User: The target is SiaC family regulatory phosphoprotein domain-containing protein: MSVLEIPAKEAAPYVRFDEENATLQLKGKSYDDDVVMLFTMLRSKLKAFGDKNPEKLDVNIYLKYFNTSSSKCLFDLLMELKNMEDKGTKLKIIWNFVEGDEEMGEEIEDFRDSLDMDFDIEPLAEDL

The starting antibody Fv, numbered sequentially along each chain, is: VH: QVQLVQSGAEVKKPGSSVKVSCKASGYTSDLSFISWVRQAPGQGLEYLGYILPYYGYANYNDKFKGRVTITADKSTSTAYMELSSLRSEDTAVYYCARGDVLSDANGFDVWGQGTMVTVSS VL: DVVMTQSPLSLPVTLGQPASISCRSSQSVQTRFGSYKIYWFQQRPGQSPRRLIYKVSNRASGVPDRFSGSGSGTDFTLKISRVEAEDVGVYYCMQRYKRYATFGQGTKLEIK

The predicted pose of the binder on its target:
Amino acid sequence: MSVLEIPAKEAAPYVRFDEENATLQLKGKSYDDDVVMLFTMLRSKLKAFGDKNPEKLDVNIYLKYFNTSSSKCLFDLLMELKNMEDKGTKLKIIWNFVEGDEEMGEEIEDFRDSLDMDFDIEPLAEDL
Amino acid sequence: QVQLVQSGAEVKKPGSSVKVSCKASGYTSDLSFISWVRQAPGQGLEYLGYILPYYGYANYNDKFKGRVTITADKSTSTAYMELSSLRSEDTAVYYCARGDVLSDANGFDVWGQGTMVTVSS
Amino acid sequence: DVVMTQSPLSLPVTLGQPASISCRSSQSVQTRFGSYKIYWFQQRPGQSPRRLIYKVSNRASGVPDRFSGSGSGTDFTLKISRVEAEDVGVYYCMQRYKRYATFGQGTKLEIK
């Protein structure tokens, strides 16, 4: 029905949320102070989508960098996804990190483990 | 700067329940969790579970599933552990300890003083 | 469940001499990224546990440099280079694999 699409900025990610095709994509970097408003709006739309009891949602996250403020926003987003999964939505989540950035990979794994979620954490080449 | 202060000792009869509190001061992160660990007299440490107080999300050691409930009140910065259907082997000192989703440096770095729970007829 | 096995369970040591405590996991506790979530705690008589080491070898703030941790795979070690009287107590290793922790059974360090 609707598509939320927000172009990337240097300090804020590209966002595409397509409710009809049940896909969510975040890509880029996230360290702008104003990124909290972006994530708040995204979580609101994600919650409304989840309240419709969708069959599935495919999520792809590739953030080359994110700061502490963004870490909180991302964890809030994951919590909303977990709530959807608990209600029966089939999630497919792939969270990519820059190949060789083991510290980022471990932080993403800590998120997954803290919520007892099962999603893929995979390296990608920097130019992607 | 973070301190965890627990409720006082309790004496309980078998079959009853106990609820131990853990109040945090200096508690600053929404990604912090409070873990619960017990120690029977003369014995080692045993993990019960944790809560992410900001989210109300709790997770339990499977051994205690069905008997332990971990909750939190964000307005008072207090976590609670309730153990039901008490048995004599539940006699222990119960500790809370903090952790953080993102920081192993803050993992289990601050412990409460412990709450002695005695289960006897 | 991951079982953590400590050795020795009782460790009498002469003041000023080194001490070594071994901790072995029943299975690998290595993360996909090559790290180990292994912690060491000290519990002095009548006190709450105090963290000494996190992630195998990182000394916690305020912990004397005579304490060190090492290890990989399933085998981890806490060392005290020169035991002091204040080191009396029980020492626990802990793994924090995935969502919940398991502790070793403890090693009681005493001055002989």

Expert: All structures and outcomes here are computed predictions about the binding interface, not measurements.

User: For the first trial, indicate whether VH F33L with VL R99N raises, lowers, or preserves binding.

Expert: The pair raises predicted binding and becomes the template, the best design so far. In CDR-L3, Arg99 forms a salt bridge with target Asp116, whereas Asn99 only grazes target Asp113. VH position 33, in CDR-H1, has no stable contact either way. These contacts don't explain the gain, and neither substitution is isolated.

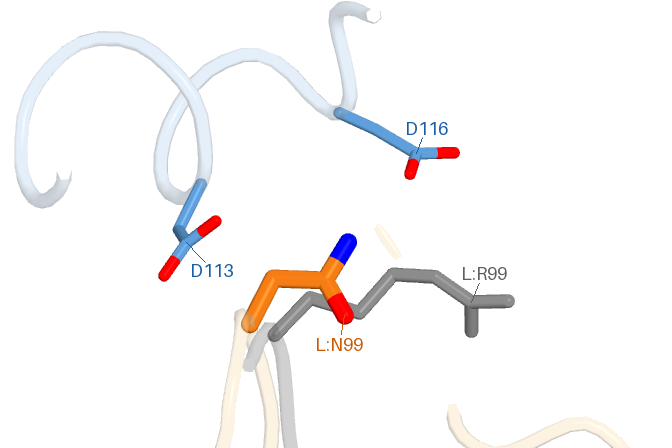
VL R99N near Asp113 and Asp116, with the old side chain gray, the new orange and target residues blue. These views use one predicted model apiece and draw its polar contacts as dashes; the text follows the consensus of the predictions, so the two can differ.

User: Would VH Y50H be a gain or a loss for binding?

Expert: Neither, as modelled, so the template stays. In CDR-H2, Tyr50 hydrogen-bonds to the backbone of target Ser114. His50 makes no lasting contact, suggesting that this bond is dispensable.

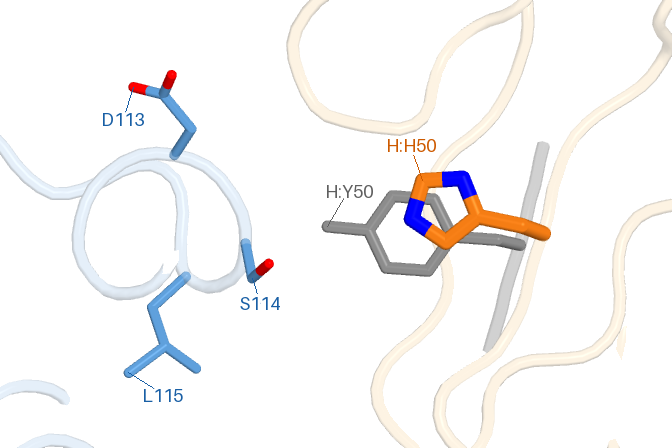
VH Y50H near target Asp113, Ser114 and Leu115.

User: Does the variant with VH L102N and VL F33Y bind less well than the template?

Expert: Yes, less well in the prediction, and both are dropped. In CDR-H3, Asn102 keeps leucine's contacts with target Glu107 and Phe111 and hydrogen-bonds to Glu107. In CDR-L1, Tyr33 loses target Glu102 but bonds to the backbone of target Gly105. Burying polar groups may cost more than these bonds repay, though either substitution could be responsible.

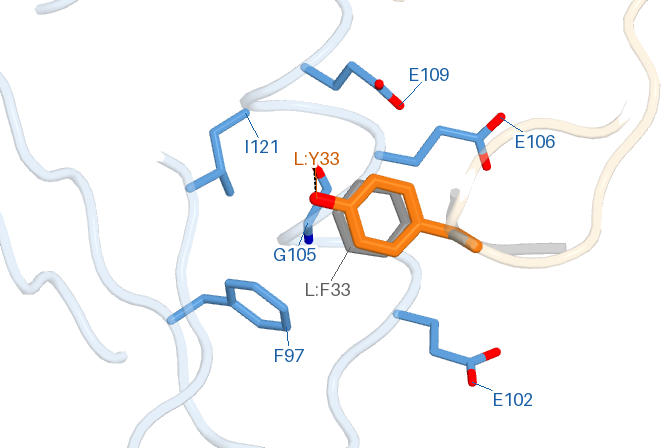
VL F33Y near target Phe97, Glu102, Gly105 and Glu106.

User: Does VH Y57E weaken or strengthen the binder's grip?

Expert: It greatly weakens the predicted grip, so Tyr57 stays. This CDR-H2 ring lies against target Met79, Lys82 and Leu115 and hydrogen-bonds to the Leu115 backbone. Glutamate retains only Met79, and probably suits this largely nonpolar patch poorly.

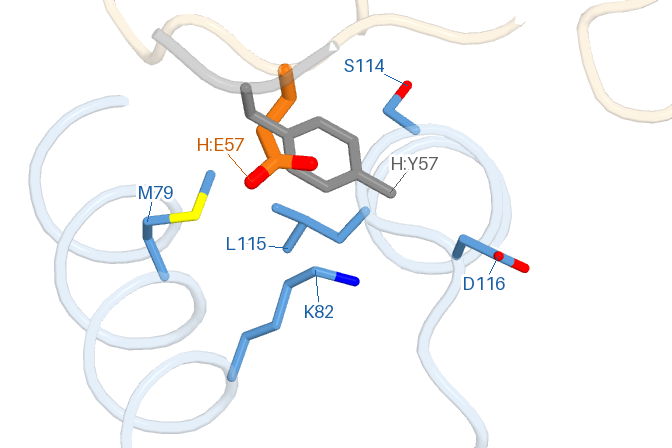
VH Y57E near target Met79, Lys82 and Leu115.

User: Indicate whether VL N99M raises, lowers, or preserves binding.

Expert: It raises predicted binding and joins the template. Where Asn99 only brushes target Asp113, Met99 rests against both Asp113 and Ser114. Its longer, uncharged side chain seems to fit this helix surface better.

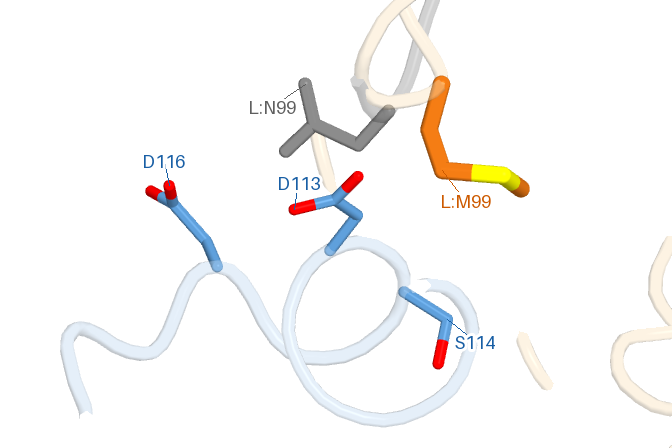
VL N99M near target Asp113, Ser114 and Asp116.

User: Would VL S35L be a gain or a loss?

Expert: A predicted loss, so Ser35 remains in CDR-L1. Its hydrogen bond to target Glu106 gives way to leucine packing, likely a poor trade beside a carboxylate. VH Tyr57 also loses contact with target Lys82.

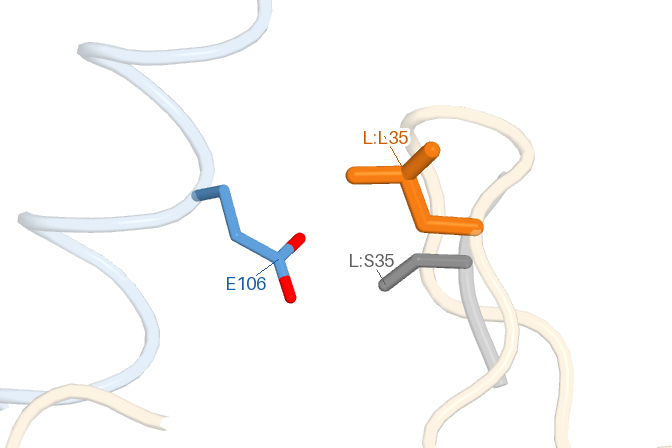
VL S35L beside target Glu106.

User: Does the VH N106I variant bind less well than the template?

Expert: No, about as well in the model, and the template stands. Neither side chain at this CDR-H3 position steadily engages the target. Elsewhere, VH Asp30 and VL Arg96 gain salt bridges to target Lys72 and Asp110 respectively, while VL Met99 loses target Asp113.

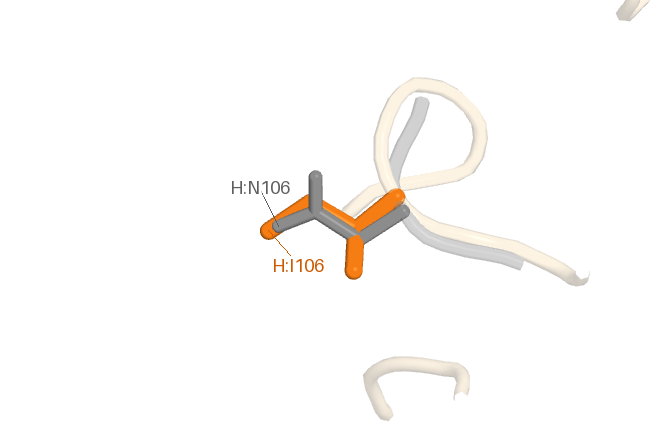
VH N106I, with no target residue near enough to draw.

User: Does VH V101K with VL F33R weaken or strengthen the grip?

Expert: The pair sharply weakens the modelled grip and is discarded. In the template, CDR-H3 Val101 nestles against target Phe75, Phe111 and Ser114, and VL Phe33 covers target Phe97 and the helix from Glu102 to Glu109. The variant cannot be placed reliably, so its contacts are unknown. Adding charge at either packing site could be the cause.

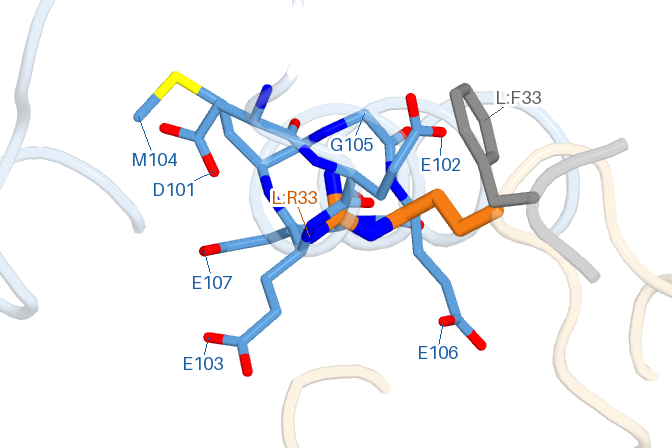
VL F33R near target Glu102, Gly105 and Glu106, with the variant laid onto the earlier design's pose.

User: Indicate whether VH A105P raises, lowers, or preserves binding.

Expert: It raises computed binding and enters the template. In CDR-H3, Ala105 has no stable contact, whereas Pro105 presses against target Asp110. VH Leu102 gains target Ser71, and VH Asp104 no longer sits near the like charges of target Glu106 and Asp110, although VL Lys55 loses its salt bridge to Glu106. Proline may reshape the loop, improving packing and easing repulsion.

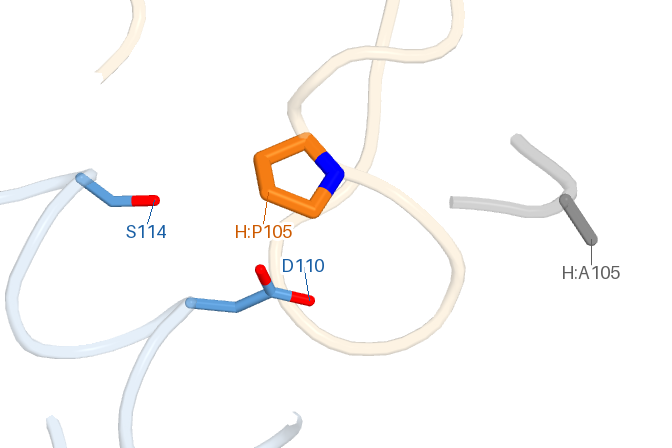
VH A105P near target Asp110 and Ser114, with the old binder laid onto the new pose.

User: Would VL T31N with VL F33R be a gain or a loss?

Expert: Neither, by prediction, so the template holds. In CDR-L1, Thr31 skims target Glu106 and Glu109, and Asn31 only Glu109. Arg33 trades phenylalanine's broad packing for target Glu102 alone. VL Lys55 regains its bridge to target Glu106, while VL Ser35 loses its bond there. Tolerance of Arg33 here points to VH V101K as the likelier cause of the earlier drop, though the backgrounds differ.

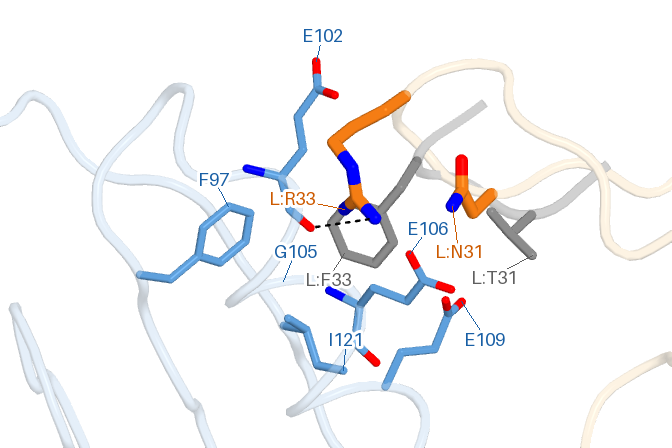
VL T31N and F33R near target Phe97, Glu102, Glu106 and Glu109.

User: Does the VL M99K variant bind less well than the template?

Expert: Yes, far less well as predicted, so Met99 stays. Lysine gives up the packing against target Asp113 and Ser114 and hardly reaches target Asp116. Despite the acidic surroundings, close fit appears to matter more than positive charge.

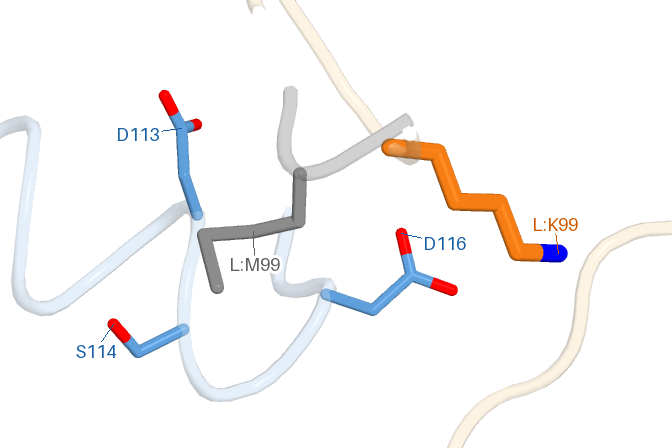
VL M99K near target Asp113, Ser114 and Asp116.

User: Does VL T31S weaken or strengthen the grip?

Expert: Neither; the expected grip is essentially unchanged, and Thr31 remains. Serine replaces glancing contacts with target Glu106 and Glu109 with a hydrogen bond to Glu109, which may merely substitute for bonds to water.

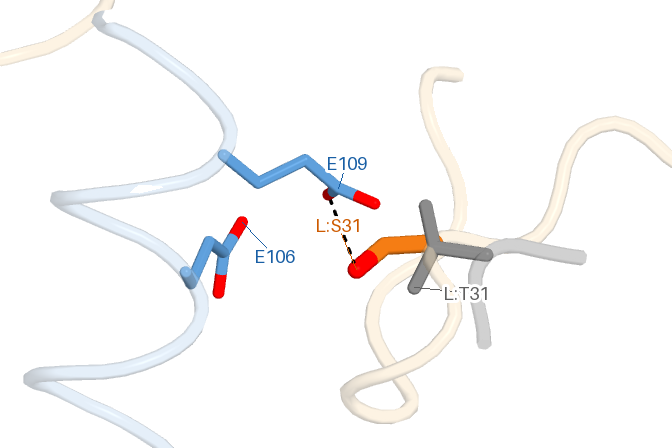
VL T31S near target Glu106 and Glu109.

User: Indicate whether VL K98R raises, lowers, or preserves binding.

Expert: It preserves predicted binding and is not carried forward. In CDR-L3, Lys98 scarcely meets target Asp113, while Arg98 lies against it and forms salt bridges with it and target Asp116. The cost of stripping water from these charges may cancel their attraction.

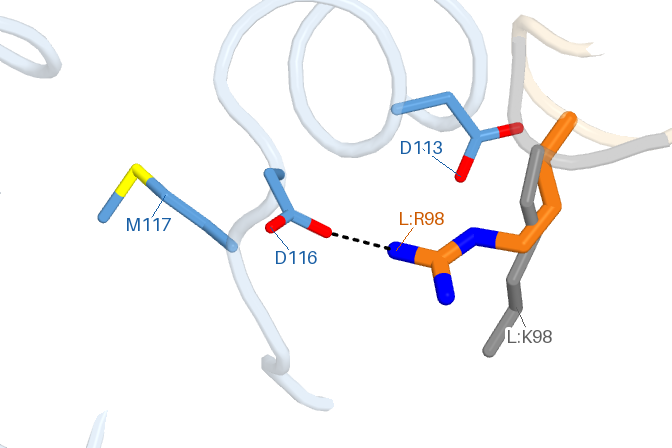
VL K98R near target Asp113, Asp116 and Met117.

User: Would VH P105A with VL M99R be a gain or a loss?

Expert: A large predicted loss, leaving the template as it is. VH Ala105 loses target Asp110, and VL Arg99 exchanges packing on target Asp113 and Ser114 for a salt bridge to Asp116. VH Leu102 shifts from target Ser71 to Glu107, and VL Lys55 again pairs with target Glu106. The result agrees with earlier trials favoring proline and methionine, but their shares cannot be separated.

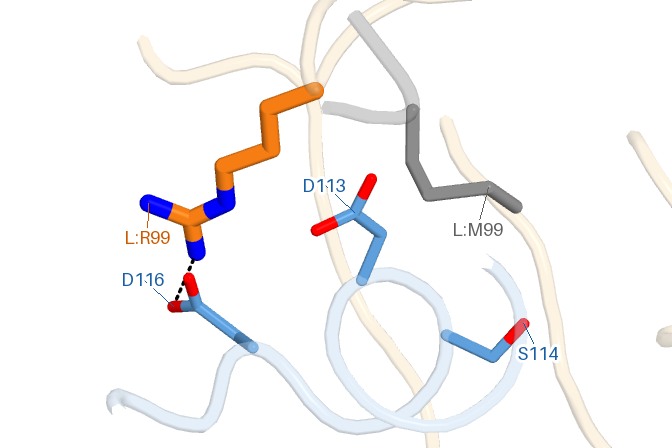
VL M99R near target Asp113, Ser114 and Asp116.

User: Does the VH L52F variant bind less well than the template?

Expert: No, about as well in the prediction, and Leu52 stays in CDR-H2. Both side chains contact target Phe75, and phenylalanine also reaches target Ser114. Leucine apparently supplies enough nonpolar surface already.

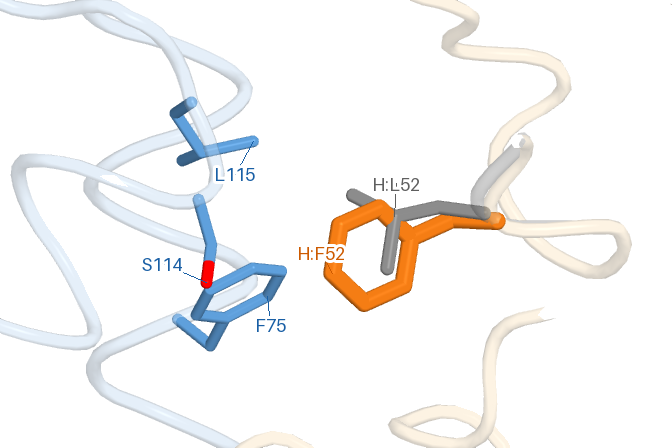
VH L52F near target Phe75, Ser114 and Leu115.

User: Does VH Y50N weaken or strengthen the grip?

Expert: It weakens the computed grip, so Tyr50 is kept. Asparagine loses the hydrogen bond to the backbone of target Ser114, but so does the tolerated histidine. Contacts don't explain the difference; an aromatic ring may help support the neighboring loops.

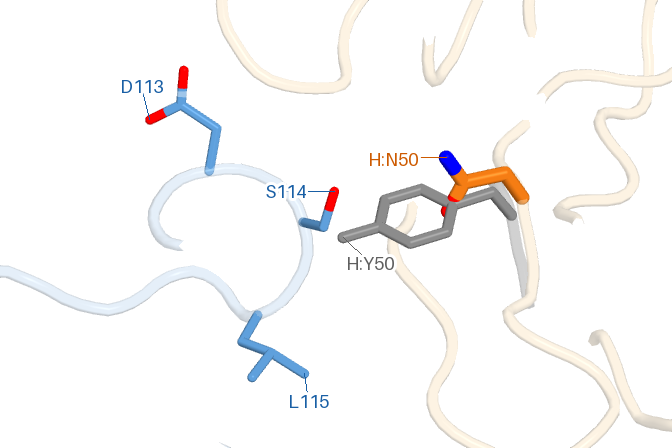
VH Y50N near target Asp113, Ser114 and Leu115.

User: Which design ranks best overall?

Expert: The variant carrying VH F33L, VH A105P and VL R99M ranks far above the start, with a confidently predicted interface: VH: QVQLVQSGAEVKKPGSSVKVSCKASGYTSDLSLISWVRQAPGQGLEYLGYILPYYGYANYNDKFKGRVTITADKSTSTAYMELSSLRSEDTAVYYCARGDVLSDPNGFDVWGQGTMVTVSS VL: DVVMTQSPLSLPVTLGQPASISCRSSQSVQTRFGSYKIYWFQQRPGQSPRRLIYKVSNRASGVPDRFSGSGSGTDFTLKISRVEAEDVGVYYCMQRYKMYATFGQGTKLEIK

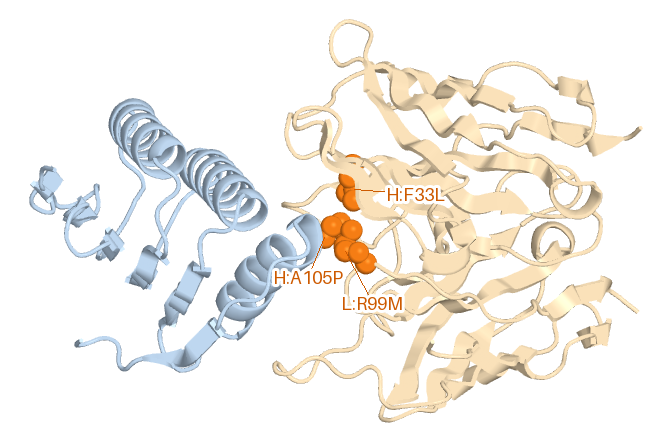
The final complex, with the target pale blue, the binder pale orange and side chains differing from the start as orange spheres.

User: What does this target want from a binder?

Expert: The predictions favor nonpolar side chains over target Phe75 and Phe111, supplied by VH Leu31, Leu52, Val101 and Leu102. Alongside, VH Tyr55 and Tyr57 cover target Met79, Lys82 and Leu115, and VH position 50 seems to need a ring. On the target's acidic helix, they favor VH Pro105 against Asp110, VL Met99 against Asp113 and Ser114, and small, polar VL Ser35 at Glu106. VL Phe33 packs broadly there but appears replaceable. VH Asp30, VL Arg32 and VL Lys37 form salt bridges with target Lys72, Glu122 and Asp110 respectively, though no trial tests them.

The predictions disfavor glutamate at VH 57, asparagine at VH 50, leucine at VL 35, and positive charge at VL 99 and probably VH 101. Extra hydrogen bonds or salt bridges alone bring no clear predicted gain.